# A helical minibinder against an actinomycete HAD family hydrolase

This site on a HAD family hydrolase from Actinomycetes posed a problem of mixed chemistry. Acidic side chains, arginines and histidines surrounded a modest nonpolar patch of leucine and proline, so a binder had to cover the patch while accommodating charges of both signs. The structures and binding effects described here, however plausible, were computed and not measured.

Target sequence: MEQRLVIFDCDGVLVDSETLSAEVLRTMTAPELALTSAEALRLLRGRKVALWVEELGERLGRPLGEEFIAAFRRRTLEAFTGGLLPVPGVRELLAGLSVPYCTASSAPREKITHALSVTGLLPHFEGRIFSAYEVGSWKPEPDLFLHAAHRLGTPPQDCAVVEDSLVGVQAAVAARMTVFGYAPPGSGTAAELAGAGAHVFTSMARLPALLGHRLATTPPTPAV

Starting binder: MTKEQKKELKEARKRWKEFRKEFNKKMEKVKKLGPEESEKASKKYMNAFNKQYKEYFDILERS

The predicted pose of the binder on its target:
Amino acid sequence: MEQRLVIFDCDGVLVDSETLSAEVLRTMTAPELALTSAEALRLLRGRKVALWVEELGERLGRPLGEEFIAAFRRRTLEAFTGGLLPVPGVRELLAGLSVPYCTASSAPREKITHALSVTGLLPHFEGRIFSAYEVGSWKPEPDLFLHAAHRLGTPPQDCAVVEDSLVGVQAAVAARMTVFGYAPPGSGTAAELAGAGAHVFTSMARLPALLGHRLATTPPTPAV
Amino acid sequence: MTKEQKKELKEARKRWKEFRKEFNKKMEKVKKLGPEESEKASKKYMNAFNKQYKEYFDILERS
């Protein structure tokens, strides 16, 4: 009934990384593809890099190989070092949160650790970082969240997931977990996340109150 | 990881996916029940879900 573990996505939930990654992608594909920031975000948000790079190659009419992926990862890490910030309110949230928590991300462990280190959040997550690359399964499959919950001794029905992506919400629903969908003003994602089964919220300052309220034992009927 | 461990993990992933497919079918039927019957069935099926995932998890961790 009560949430006994909070599972945070990393990118777009803990660290404000997706805008930087989207700009790296836009720079790498200009002028051949004149992607908007919104288009780049939709392409990459919450997804395994190899999958959206494959889709991008289809749009370009030529395969993009490991050299493109390596360049994207390198330039993204450089951009993070120079300017990555925590998501607004996250620092205060983690400082006051009394329920156990962890992070579970589609990214490689090295990227997750780097992002948490440069934003000063890493001490909150020692021993509590879970990467899809180590589980061998990616969102929207539930396995990443189930792995995190099981490793930390918590049944799925007692977990809450905090996500900002459609595939992440779908993964949480498939894992039979409560999911809070972070949709800050201007994101344009609120309706989509709600339709997939998330309890949508717009500010991290609201999350402690949401976690303290007892939710229905059955999540809302999925719109899909 | 040995050849035997890779085979075991591959088979465990297959069993987990097959179980989840059947679990999802059962949960769709549960949605059509009244509240009391839905709660009882959901609890039973979630116990099976958690047990099946533990079997998969144990293989994953020792691989």

The binder had 63 residues, so every higher residue number below belongs to the target. Its first helix faced target V135, the acidic pair E141 and D143, and R176, while its second ran past P156, L146, H147 and H150. Each candidate was made from, and compared with, the best design so far, called the template.

## The histidines and L146

The first candidate was S38→A/Y53→A/E61→D, all in the second helix. S38 had no steady contact, Y53 lay against L146, H147 and H150 and hydrogen-bonded to the H147 backbone, and E61 engaged H147 and R151. Relative to the starting design, the edits strengthened the predicted association, and this became the template. Neither alanine touched the target steadily, and D61 kept only the hydrogen bond to H147. However, F57 extended its reach to D143 and L146, and R20 gained a salt bridge to D143. Removing the tyrosine may have let its neighbors settle closer.

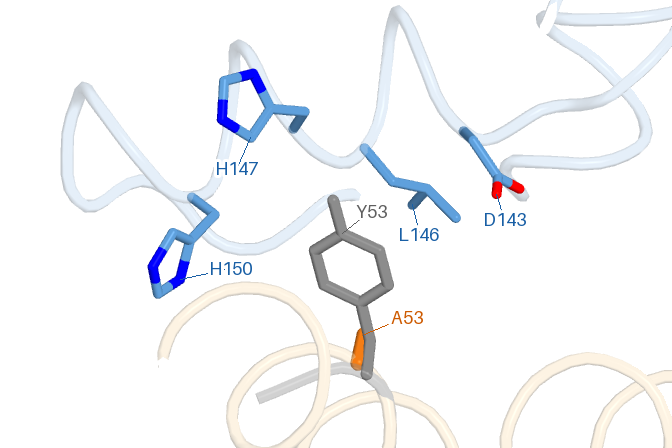
Y53→A beside target D143, L146, H147 and H150, with the old side chain gray, the new one orange and target residues blue. Here and below, any dashes link polar atoms that lie close in one sampled model; the discussion ignores those that don't recur across predictions.

F49→Y/F57→L changed a ring resting on L146 and another spanning D143, L146, H147 and H150. Modeled binding diminished sharply. Y49 left L146 for R176 and the A174 backbone, while L57 no longer reached D143. Binder Y56 picked up D143, but the R20 salt bridge to it disappeared. The new hydrogen bonds apparently could not compensate for the disturbed center.

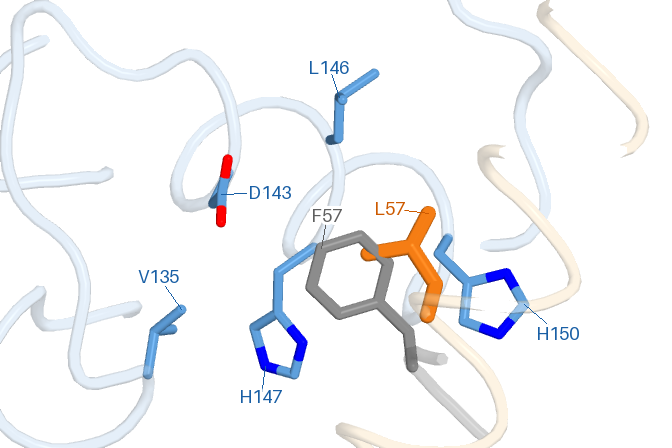
F57→L beside target V135, D143, L146, H147 and H150.

K29→E/F49→L paired a first-helix position lacking steady contacts with the ring on L146. When these were introduced, predicted binding improved, and both were carried forward. E29 remained out of contact and L49 only grazed L146, but binder M46 now lay against P156. A smaller residue at 49 may have eased the fit, although the charge reversal could also have contributed.

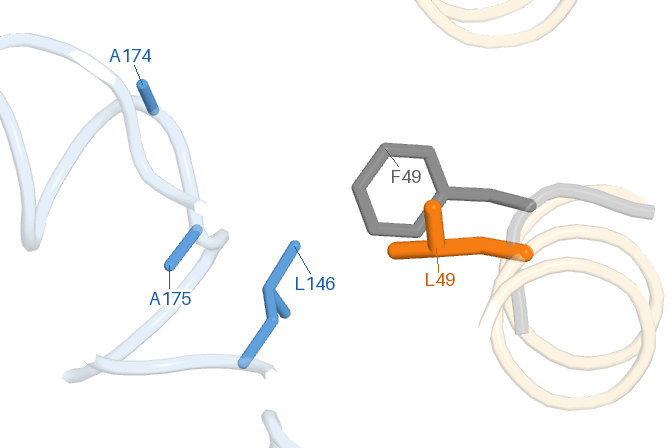
F49→L beside target L146, A174 and A175.

## From R176 across the central patch

F23→L/F57→L/D61→N altered the ring against R176, the ring over the central patch and the hydrogen bond to H147. Binding was expected to fall far below the template's, and no reliable binding arrangement emerged. Losing two broad aromatic faces and a charge together may have removed too much support.

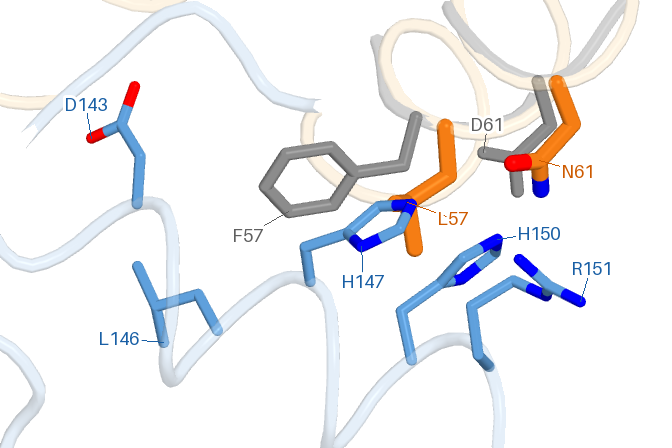
F57→L/D61→N laid onto the template's pose, near target D143, L146, H147, H150 and R151.

In M27→W/K54→Y/Y56→H, the old residues lay against R176, against H150 and lightly on V135 and D143, respectively. The modeled edits appeared to impair binding severely. W27 and Y54 kept their predecessors' partners, and binder N24 gained a hydrogen bond to R176. However, H56 had no steady contact, and binder D58 lost its hydrogen bond to H150. These modest changes did not readily explain so large a drop.

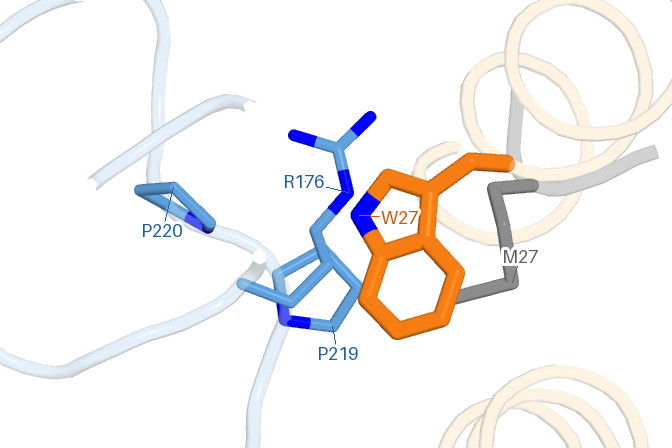
M27→W beside target R176, P219 and P220.

L49→R/Y56→I replaced two residues that made only light contact, with L146 and with V135 and D143. The swap left a much weaker predicted binder that could not be placed with confidence. Arginine may have been a poor match for a nonpolar spot close to target R176.

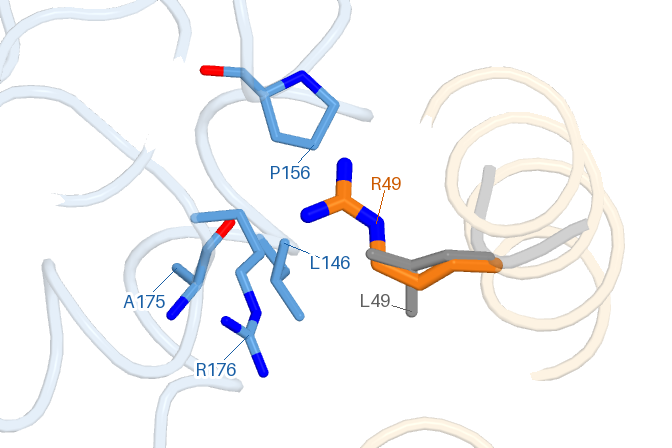
L49→R laid onto the template's pose, near target L146, P156, A175 and R176.

## The acidic pair and the edges of the site

R20→A/K54→R changed the arginine that bridged E141 and D143 and covered P142, along with the lysine on H150. The edits weakened the predicted association. The binder adopted a different pose, with A20 brushing A191 and R54 hydrogen-bonded to the G197 backbone. Losing the charge opposite the acidic pair plausibly released it from its original position.

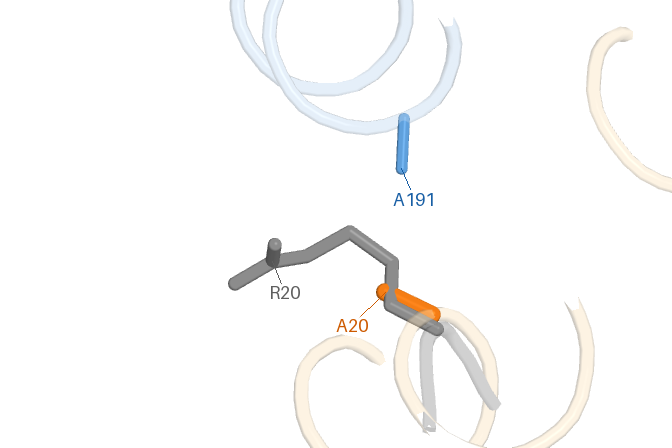
R20→A near target A191, with the old binder laid onto the new pose.

R13→V/M27→Q/D61→W replaced a hydrogen bond to the V135 backbone, a contact with R176 and the hydrogen bond to H147. Computed binding dropped steeply, and no trustworthy pose was found. Tryptophan may have been ill suited to a polar spot previously held by small or flexible acids, though its effect was not isolated.

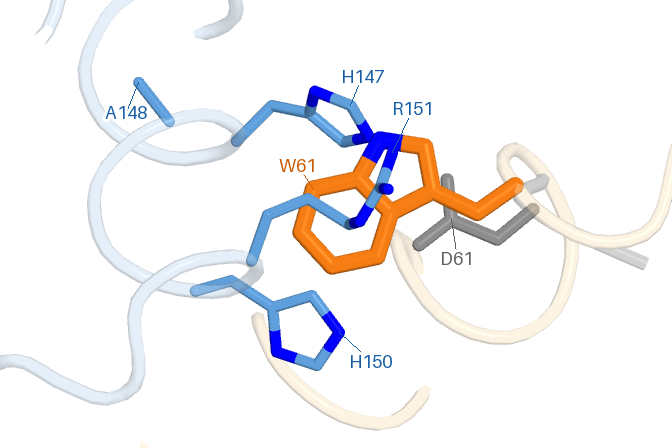
D61→W laid onto the template's pose, near target H147, A148, H150 and R151.

R20→V/K31→H/N50→I involved the partner of the acidic pair, a lysine without steady contacts and an asparagine grazing P155, P156 and Q157. With these in place, predicted binding was greatly weakened. The pose shifted: I50 rested on P156 and H31 brushed R176, but V20 had no steady partner. Added nonpolar contact seemed a poor exchange for the salt bridges.

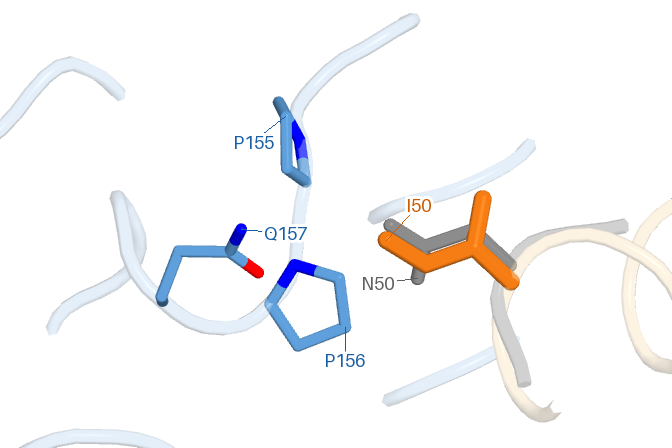
N50→I beside target P155, P156 and Q157.

K54→R/D61→G edited residues touching H150 and H147. Binding was expected to decrease markedly. The binder again took a different pose, in which neither new residue held a steady contact. Glycine removed a hydrogen-bonding side chain and may have loosened the helix end, but K54→R had now appeared in both relocated designs and was also suspect.

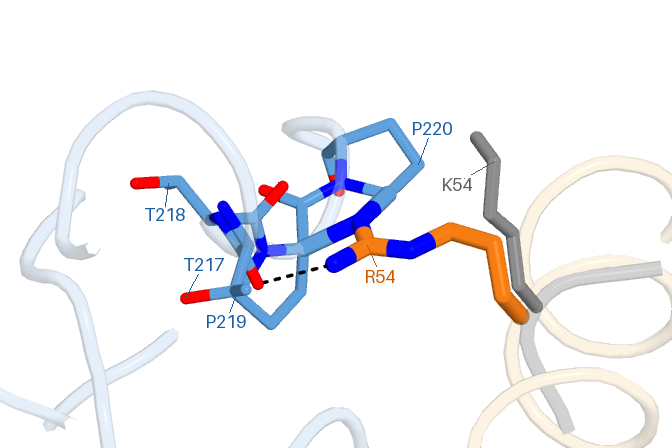
K54→R near target T217, T218, P219 and P220, with the old binder laid onto the new pose.

## The proline loop and its neighbors

E36→P/N50→V/D61→K changed a position with no steady contact, the light touch on P155, P156 and Q157, and the partner of H147. In the model, this appeared to impair binding heavily, leaving the pose uncertain. Lysine would have put a positive charge near target R151, while proline and valine could have disturbed the second helix.

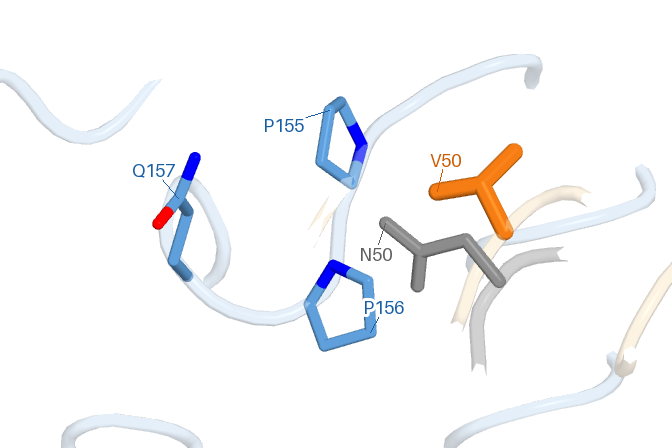
N50→V beside target P155, P156 and Q157.

R13→K/R20→K/N50→Q altered the hydrogen bond to V135, the salt bridges to the acidic pair and the same light loop contact. These swaps gave a stronger predicted binder, which became the template. K13 had no steady contact, and K20 kept its bridges to E141 and D143 while leaving P142. Q50 settled onto P155 and P156, L49 sat more firmly on L146, and N24 hydrogen-bonded to R176. Retaining the charge while lengthening the reach toward the prolines probably helped, but no edit could be credited alone.

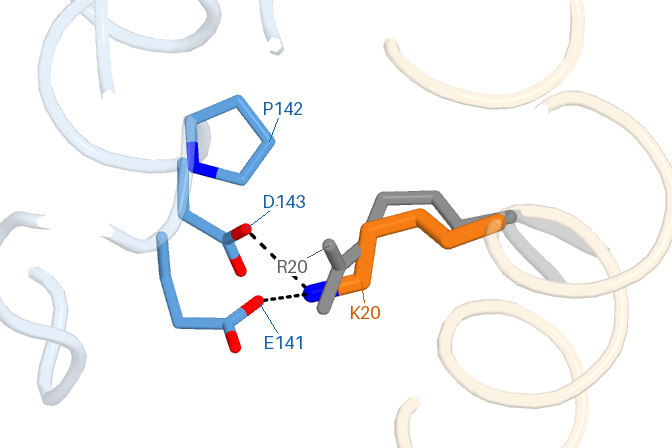
R20→K beside target E141, P142 and D143.

K20→T/L49→Y/Y56→H replaced the lysine on the acidic pair, the leucine on L146 and a tyrosine skimming D143. The edits greatly weakened the predicted association, and no dependable pose remained. Threonine could not supply the salt bridges, and each of the other edits had already appeared in a poorer candidate.

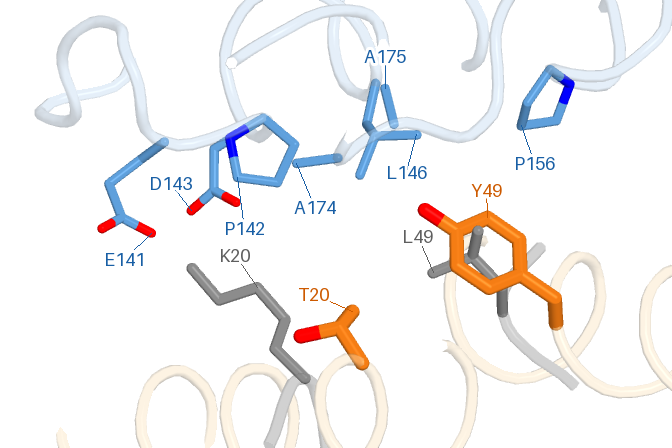
L49→Y/K20→T beside target E141, P142, D143, L146, P156, A174 and A175.

In M46→E/L49→N/L60→M, the old residues covered P156, Q157 and R176, then L146, then V135. Modeled binding diminished. E46 formed a salt bridge to R176 but left P156 and Q157, and N49 scarcely reached L146. M60 added H147 and Q50 hydrogen-bonded to Q157, but N24 and M27 lost R176 and Q50 lost P155. The polar gains apparently did not repay the lost packing.

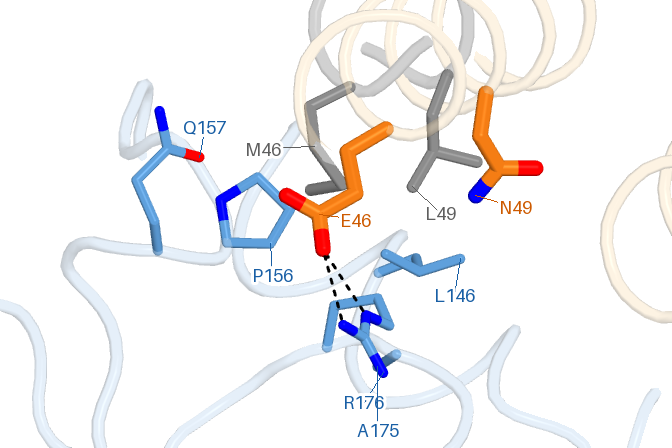
M46→E/L49→N beside target L146, P156, Q157, A175 and R176.

K20→Y/F23→V/D61→Y changed the residues facing the acidic pair, R176 and H147. Predicted binding was severely weakened, with no convincing placement on the target. The likely cause was the simultaneous loss of complementary charge and aromatic cover at widely separated points.

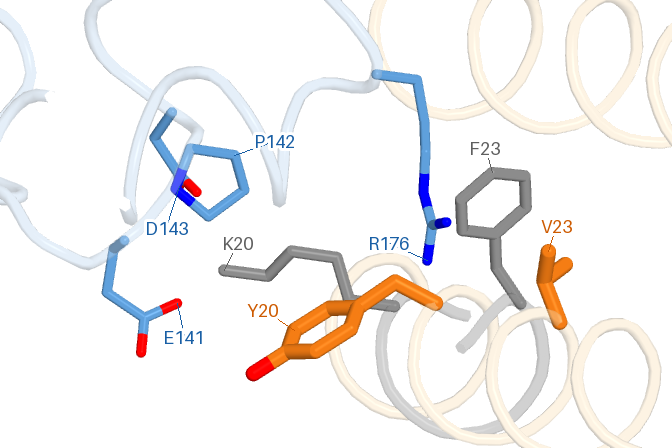
K20→Y/F23→V laid onto the template's pose, near target E141, P142, D143 and R176.

## The whole interface

The best design carried R13→K/R20→K/K29→E/S38→A/F49→L/N50→Q/Y53→A/E61→D. It was predicted to bind far better than the starting design, with a confidently modeled interface.

Final binder: MTKEQKKELKEAKKRWKEFKKEFNKKMEEVKKLGPEEAEKASKKYMNALQKQAKEYFDILDRS

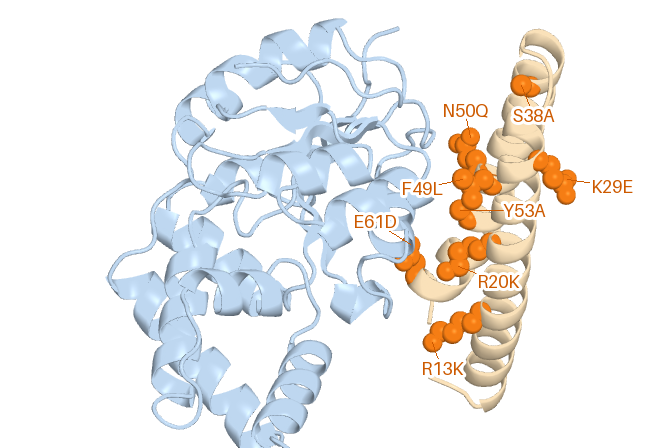
The final complex, with the target pale blue, the binder pale orange and side chains that differ from the start shown as orange spheres.

Because edits always came in groups, the preferences at individual positions remained inferences. The predictions favored lysine or arginine at binder position 20, opposite E141 and D143, and an acid at 61, beside H147. Every candidate that gave up either charge fared worse. At the center, they favored keeping F57 across D143, L146, H147 and H150, with a compact leucine at 49 and room for alanine at 53. W16, never edited, also covered L146 and hydrogen-bonded to D143.

Around the edges, the favored arrangement surrounded target R176 with F23, M27, M46 and a hydrogen bond from N24. It placed glutamine at 50 against the prolines, K54 and D58 beside H150, and L60 on V135. The predictions argued against tyrosine or strongly polar residues at 49, smaller side chains at 23 and 57, arginine at 54, replacing Y56, and trading nonpolar cover for a new salt bridge.